# Antibody Fv against an SCP2 domain-containing protein

Target, an SCP2 domain-containing protein from a Deltaproteobacteria bacterium: MAVESVKDVFESLIPGRLERKPELAGQINAKYKFDVAGDDGGTWVVDLTTEGGSVTAGDGEADCNINIEAEDLMAIISGELNGQMAFMTGKLKVTGDMMLAMKLGSILGG

Starting heavy chain (HC) and light chain (LC), each numbered sequentially: VH: QVQLQESGPGLVKPSQTLSLSCTVSGGSVSTERSMVSWIRQYPGKGLEWIGYIINSIFISYNPSLKSRITISQHTSENQFSLKLNSVTVADTAVYYCAREAYDEEKDEFSEIWGQGTMVTVSS VL: QSVLTQPPSASGSPGQSVTISCTGTSSDIYYGNPASWYQHHPGKAPKLIISEGSIRQSGVPDRFSGSKSGNTASLTVSGLQAEDEAEYYCSSSEFFDYMVFGGGTKLTVL

Co-folded model of the target and the binder:
Amino acid sequence: MAVESVKDVFESLIPGRLERKPELAGQINAKYKFDVAGDDGGTWVVDLTTEGGSVTAGDGEADCNINIEAEDLMAIISGELNGQMAFMTGKLKVTGDMMLAMKLGSILGG
Amino acid sequence: QVQLQESGPGLVKPSQTLSLSCTVSGGSVSTERSMVSWIRQYPGKGLEWIGYIINSIFISYNPSLKSRITISQHTSENQFSLKLNSVTVADTAVYYCAREAYDEEKDEFSEIWGQGTMVTVSS
Amino acid sequence: QSVLTQPPSASGSPGQSVTISCTGTSSDIYYGNPASWYQHHPGKAPKLIISEGSIRQSGVPDRFSGSKSGNTASLTVSGLQAEDEAEYYCSSSEFFDYMVFGGGTKLTVL
Repeated sequence: MAVESVKDVFESLIPGRLERKPELAGQINAKYKFDVAGDDGGTWVVDLTTEGGSVTAGDGEADCNINIEAEDLMAIISGELNGQMAFMTGKLKVTGDMMLAMKLGSILGG
Repeated sequence: QVQLQESGPGLVKPSQTLSLSCTVSGGSVSTERSMVSWIRQYPGKGLEWIGYIINSIFISYNPSLKSRITISQHTSENQFSLKLNSVTVADTAVYYCAREAYDEEKDEFSEIWGQGTMVTVSS
Repeated sequence: QSVLTQPPSASGSPGQSVTISCTGTSSDIYYGNPASWYQHHPGKAPKLIISEGSIRQSGVPDRFSGSKSGNTASLTVSGLQAEDEAEYYCSSSEFFDYMVFGGGTKLTVL
């Protein structure tokens, strides 16, 4: 399971996580929007309000909004950047329901 | 230049509340770019994380201790505190506070620990 | 919920290299929570020596290095010196949740 790009995160990593842990959607029951800046970036909605959840490319409504550079996201996924440190340095920006940010480890597998 | 100093009672009786403070000198406990933690170590055992507070907003506690812990920040006194309710002899430990902060000028993190304070829980 | 497993002891002769392992119990832990390493000499406070998997802290000799492979982080101490005799702990955190320490490894310099 090689995760080498931003697209791999949203098309493979997160969907695979939801498949392995289908109860996660019901536990969180919210929508996240990831706006990933930079080359190879994009916007995705992780919808955990339906059974098993889903990940959809493109804009949409969400309860928690995450803004991050593609390079920083991939550094978090590879284990080179700690997610708490990314938040503290402003590399991971959170708007909307800040308490949902506490659940990001469940979503991103870490 | 930032330094941390723990202080507390040294001896606490079972069932009482342990109260510790951590005083920050050469800096501030309130910052948008820091994490403040409490950690303990029973003599001859490993380190155990108790809890932390990040940016005065996110508070997290060790699940095994969660029902008994309160961590607070006291910005005006440059302090933060730990209260642990209903102590037993298993809570006998050296208690440390630690602060991790990002220095924008140097573009680097630093982590500073206090020297620790021994707390014995005994009748 | 995560557990970090370290060998209880390790040893090496002066000038040799020793590697201390730290293995997580969940396959998902390494994606968002790189291991940190602490050195603890008796009677002193623990000292962070490696953060975010591989970043040496200021004042730490370059003979200390951190790496990871899969769900295992490693601390390597090369060119062992007598002052390296200490307890070494790995730690990791769930993204915005709680931290955990490994059980510690007592390094003896023979």

All structures and outcomes here came from model predictions, not from experiments.

## LC CDR1 and CDR3

The first mutant changed LC aspartate 28 to tyrosine and LC glycine 32 to arginine, both in CDR1. Predicted affinity hardly moved. LC Tyr28 lost the aspartate's salt bridge to target Arg17, and LC Arg32 only grazed target Gly79, suggesting that the bridge contributed little.

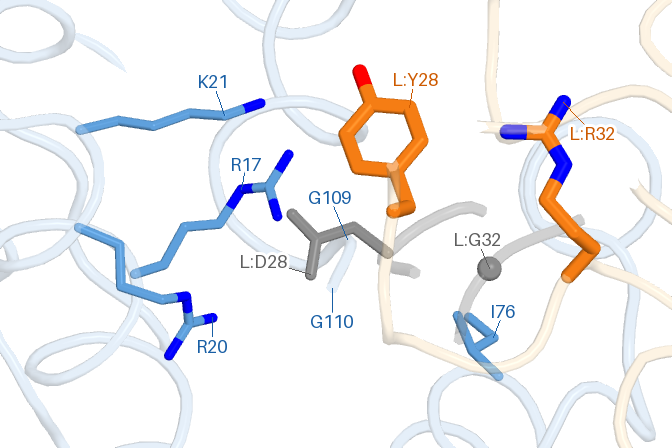
LC aspartate 28 to tyrosine and glycine 32 to arginine near target Arg17 and Arg20, with old side chains gray, new ones orange and target residues blue. Each close-up shows one of several predicted models, with close polar atoms joined by dashes; the discussion ignores those that don't recur across predictions.

LC isoleucine 29 to valine with LC phenylalanine 95 to glycine was predicted to be harmless. The CDR3 ring had rested against target Ile76, Leu92 and Leu104, which glycine could not reach. New hydrogen bonds from HC Arg33 and HC Asn55 to the target backbone may have compensated.

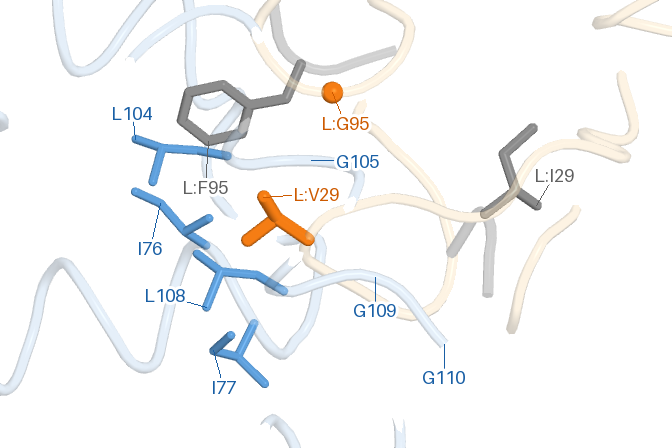
LC phenylalanine 95 to glycine and isoleucine 29 to valine near target Ile76, Ile77 and Leu104.

Pairing LC phenylalanine 95 to glycine with LC phenylalanine 96 to leucine left computed binding level. LC Gly95 again made little contact, but LC Leu96 retained packing against target Gln84, Phe87 and Ala101, so an aliphatic side chain seemed adequate there.

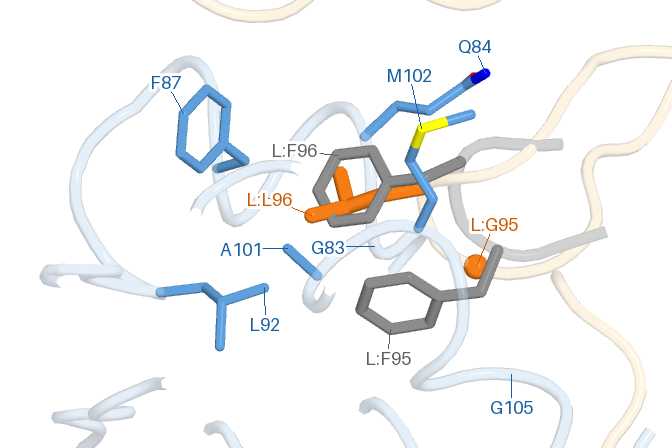
LC phenylalanine 95 to glycine and phenylalanine 96 to leucine near target Gln84, Phe87 and Ala101.

With HC asparagine 55 to isoleucine and LC aspartate 28 to glutamate, predicted affinity was about the same. HC Ile55, in CDR2, lost the asparagine's contact with target Phe87, which HC Ile57 picked up. LC Glu28 preserved the charge but not the salt bridge to target Arg17.

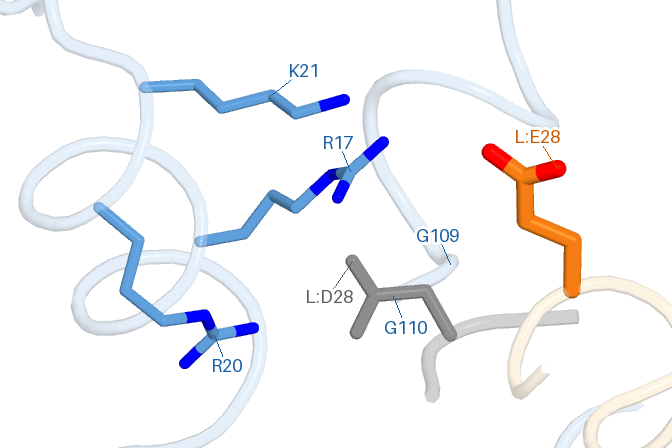
LC aspartate 28 to glutamate near target Arg17, Arg20 and Gly110.

LC aspartate 28 to glutamate with LC serine 93 to glutamate made no real difference to computed binding, so the starting design remained the running best. LC Glu28 lay against target Gly110 instead of pairing with Arg17. In CDR3, LC Glu93 exchanged the serine's hydrogen bond to target Gln84 for one to Asn82, apparently an even trade.

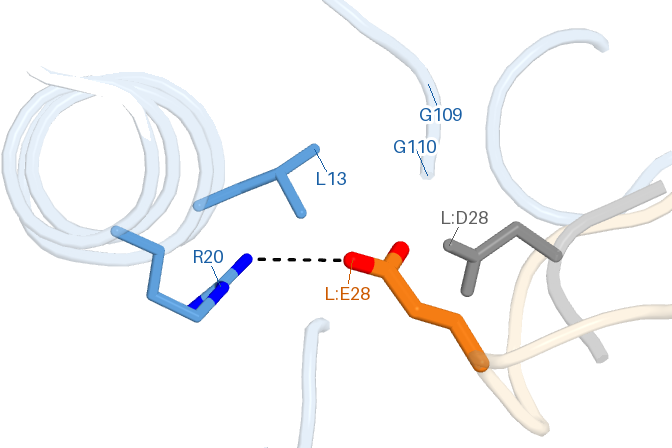
LC aspartate 28 to glutamate near target Arg20 and Gly110, with the old binder overlaid on the new pose.

## The loops around target Gln84, Phe87 and Met88

Predicted affinity increased with HC phenylalanine 58 to leucine and HC tyrosine 102 to proline, and this mutant became the running best. In CDR2, HC Leu58 covered the same hydrophobic target residues as the ring had: Phe87, Met98 and Met102. In CDR3, HC Pro102 gave up contact with target Thr89, while HC Glu100 replaced HC Met35 against target Met88. These contacts did not clearly explain the gain.

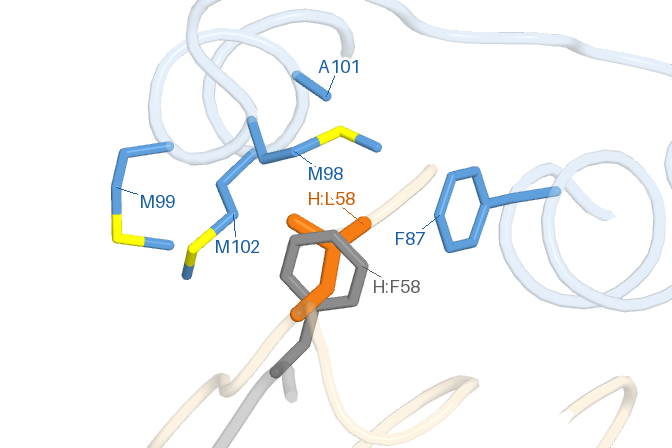
HC phenylalanine 58 to leucine near target Phe87, Met98 and Met102.

HC arginine 33 to threonine with LC phenylalanine 96 to tyrosine was predicted to be harmful. HC Thr33, in CDR1, sat more firmly on target Met88 than arginine had, but LC Tyr96 lost the phenylalanine's close fit against target Phe87, Ala101 and Met102. A hydroxyl may suit that nonpolar patch poorly, although neither mutation was tried alone.

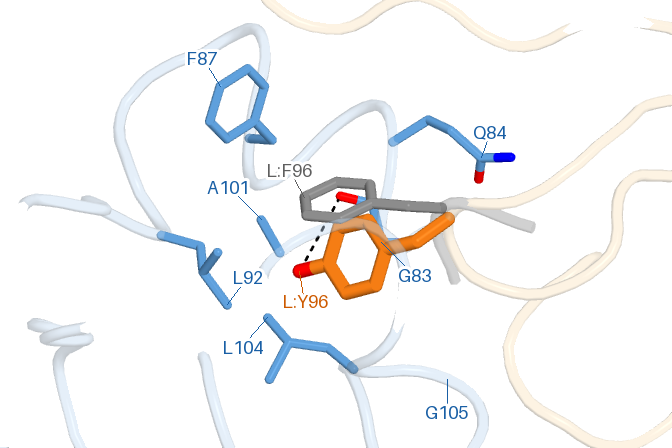
LC phenylalanine 96 to tyrosine near target Phe87, Leu92 and Ala101.

Next came HC methionine 35 to arginine and HC isoleucine 54 to leucine. Computed binding went up, and both were carried forward. The CDR1 methionine had only brushed target Met88, whereas HC Arg35 hydrogen-bonded to target Gln84 as HC Tyr52 stopped doing so. HC Leu54 kept the isoleucine's packing on target Gln84, Phe87 and Met88, and neighbouring HC Asn55 gained hydrogen bonds to the backbone of target Phe87 and Met88. Either the long polar side chain or a better-seated CDR2 could account for the gain.

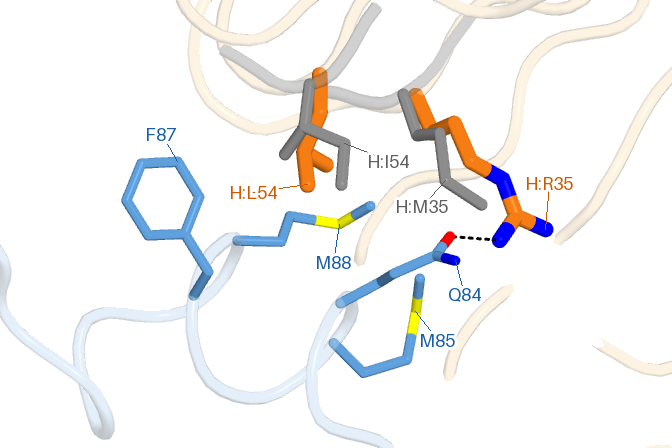
HC methionine 35 to arginine and isoleucine 54 to leucine near target Gln84, Phe87 and Met88.

After LC asparagine 33 to leucine and LC phenylalanine 96 to alanine, predicted affinity was lower. LC Leu33 could not replace the asparagine's hydrogen bond to target Asn82, and the short LC Ala96 no longer reached target Phe87 or Ala101. Either loss may have mattered.

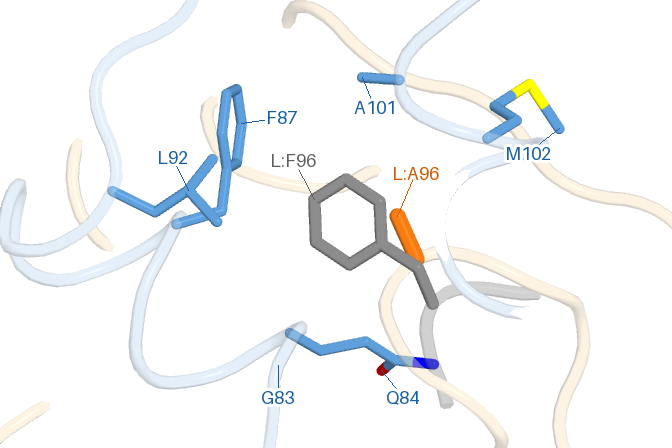
LC phenylalanine 96 to alanine near target Phe87, Ala101 and Met102.

HC tyrosine 52 to asparagine with LC phenylalanine 96 to leucine was predicted to be helpful, and both joined the running best. In CDR2, the compact amide of HC Asn52 hydrogen-bonded to target Gln84, where tyrosine had by then only packed. LC Leu96 stayed against target Phe87 and Ala101, traded Met102 for Leu92, and bonded to Gln84 through its backbone. LC Gly32 also gained a backbone hydrogen bond with target Gly83, suggesting a closer fit around this helix.

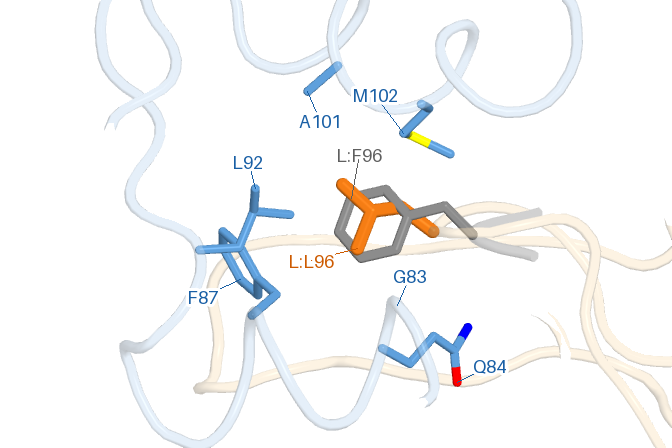
LC phenylalanine 96 to leucine near target Gln84, Phe87 and Leu92.

## HC CDR2 and the LC loops

HC asparagine 52 to lysine plus LC tyrosine 30 to methionine left predicted affinity essentially unchanged and was not kept. HC Lys52 touched target Gln84 without the hydrogen bond, and LC Met30 lost a backbone bond to target Gly79. New packing by HC Arg35 and HC Leu54 on target Met88 may have offset this.

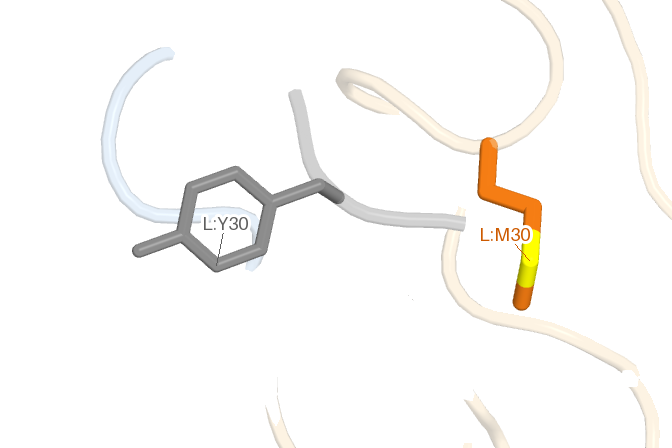
LC tyrosine 30 to methionine, with the old binder overlaid on the new pose and no target residue near enough to draw.

When HC serine 34 to tyrosine accompanied HC asparagine 55 to phenylalanine, computed binding went down sharply. HC Tyr34, like serine, only skimmed target Met88. HC Phe55 still lay against target Phe87 and Met88 but lost the hydrogen bonds to their backbone, and HC Asn52 lost its bond to target Gln84. Isoleucine had been tolerated at HC position 55 earlier, perhaps because those backbone bonds had not yet formed.

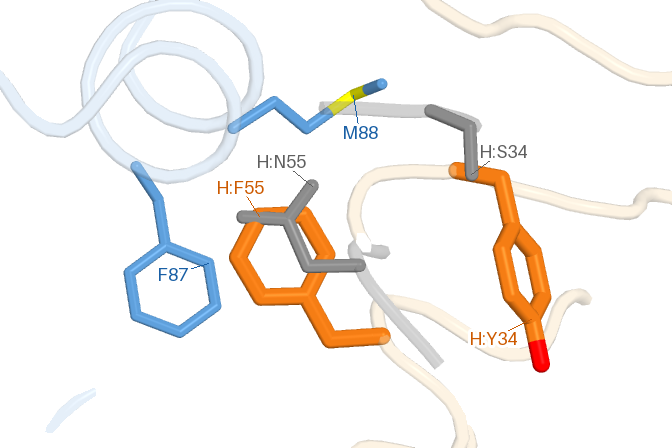
HC asparagine 55 to phenylalanine and serine 34 to tyrosine near target Phe87 and Met88.

HC leucine 54 to asparagine with LC phenylalanine 95 to threonine was predicted to be very harmful. HC Leu54 had covered target Gln84 and Phe87, and LC Phe95 target Ile76, Leu92, Leu104 and Leu108. Polar replacements plausibly suited these largely hydrophobic surfaces poorly, but the mutant could not be placed reliably on the target, so its contacts remained unknown.

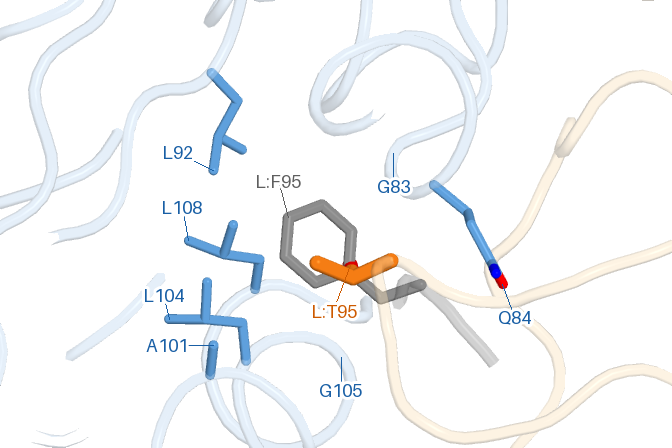
LC phenylalanine 95 to threonine near target Leu92, Leu104 and Leu108.

## LC CDR3 and the target's hydrophobic patch

With LC glutamate 94 to alanine and LC phenylalanine 95 to glycine, predicted affinity decreased steeply. LC Ala94 lost only glancing contacts with target Gly105 and Ser106. LC Gly95 gave up the ring's hydrophobic packing and a backbone bond to target Gln84, while LC CDR1 also loosened. Glycine had been tolerated here in the starting design, so the ring may have mattered more in the later interface, or the alanine contributed.

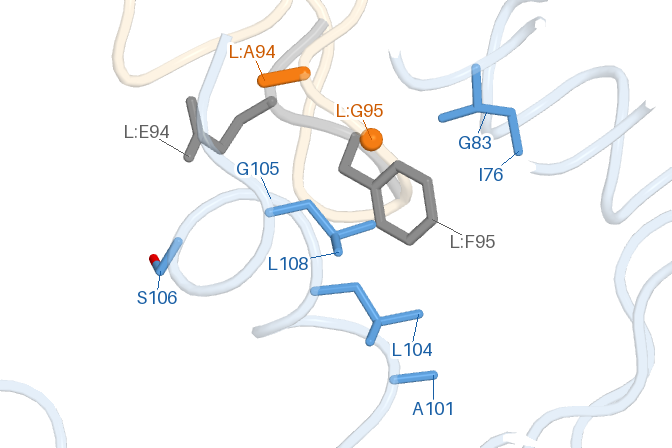
LC glutamate 94 to alanine and phenylalanine 95 to glycine near target Ile76, Leu104 and Ser106.

LC proline 34 to valine with LC leucine 96 to tryptophan gave much lower predicted affinity. LC Trp96 kept the leucine's contacts and added target Leu104, but LC Val34 lost the proline's packing along the target loop from Gly79 to Asn82. Hydrogen bonds from LC Gly32, Glu52 and Lys68 to the target backbone also disappeared. Either losing the rigid proline or adding the bulky indole may have displaced the LC.

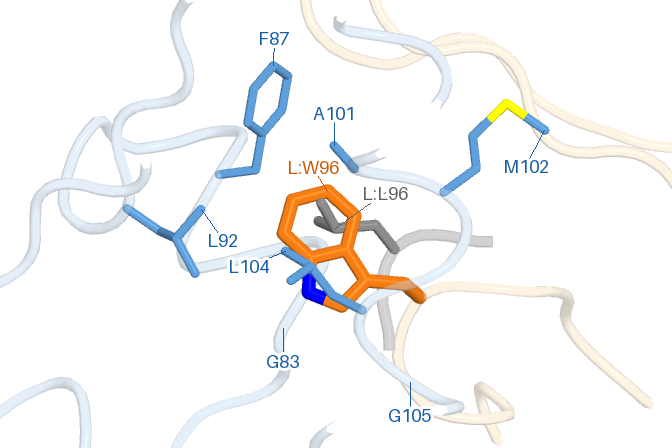
LC leucine 96 to tryptophan near target Phe87, Leu92 and Leu104.

For HC serine 34 to tryptophan with LC aspartate 97 to leucine, computed binding went down. HC Trp34 made no more contact with target Met88 than serine had. LC Leu97 stayed against target Met102 but lost its backbone hydrogen bond to target Gln84, which LC Met99 also left. A looser hold on that glutamine was a possible cause.

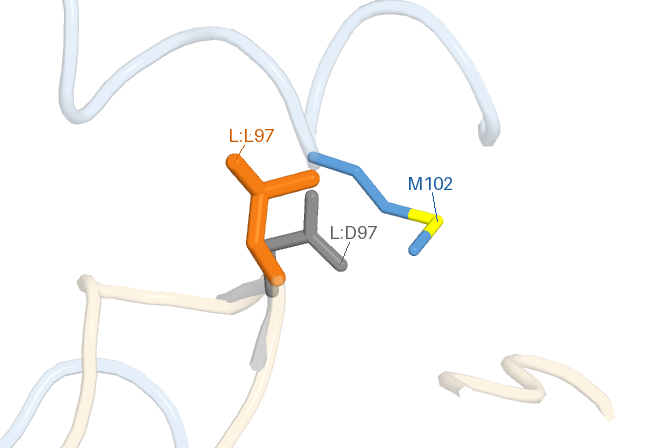
LC aspartate 97 to leucine beside target Met102.

## The whole interface

The overall best design carried HC Arg35, Asn52, Leu54, Leu58 and Pro102, plus LC Leu96: VH: QVQLQESGPGLVKPSQTLSLSCTVSGGSVSTERSRVSWIRQYPGKGLEWIGNILNSILISYNPSLKSRITISQHTSENQFSLKLNSVTVADTAVYYCAREAPDEEKDEFSEIWGQGTMVTVSS VL: QSVLTQPPSASGSPGQSVTISCTGTSSDIYYGNPASWYQHHPGKAPKLIISEGSIRQSGVPDRFSGSKSGNTASLTVSGLQAEDEAEYYCSSSEFLDYMVFGGGTKLTVL

Its predicted affinity was far higher than that of the starting design, and its interface was modelled with moderate confidence.

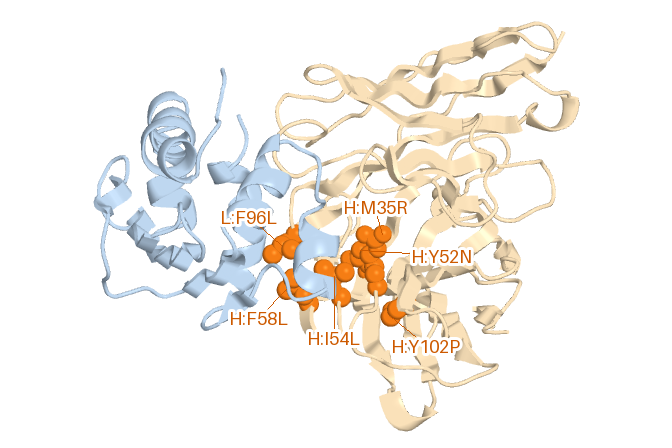
The final complex, with the target pale blue, the binder pale orange and side chains that differ from the start as orange spheres.

Because mutations came in pairs, preferences at single positions were inferred. The predictions favored surrounding target Gln84 with hydrogen-bond partners: HC Arg35, the LC CDR3 backbone and, less strictly, HC Asn52. They also favored a small amide at HC position 55 to bond with the backbone of target Phe87 and Met88. Around target Phe87, medium-sized hydrophobic side chains did well, with leucine at HC positions 54 and 58 and LC position 96. LC Phe95 covered the adjoining nonpolar patch, and LC Pro34 lay along the target loop, while the salt bridge from LC Asp28 appeared dispensable.

The predictions argued against alanine, tyrosine or tryptophan at LC position 96. In the improved interface, they also disfavored polar replacements for HC Leu54, small or polar ones for LC Phe95, losing LC Pro34, and hydrophobic replacements for HC Asn55, LC Asn33 or LC Asp97.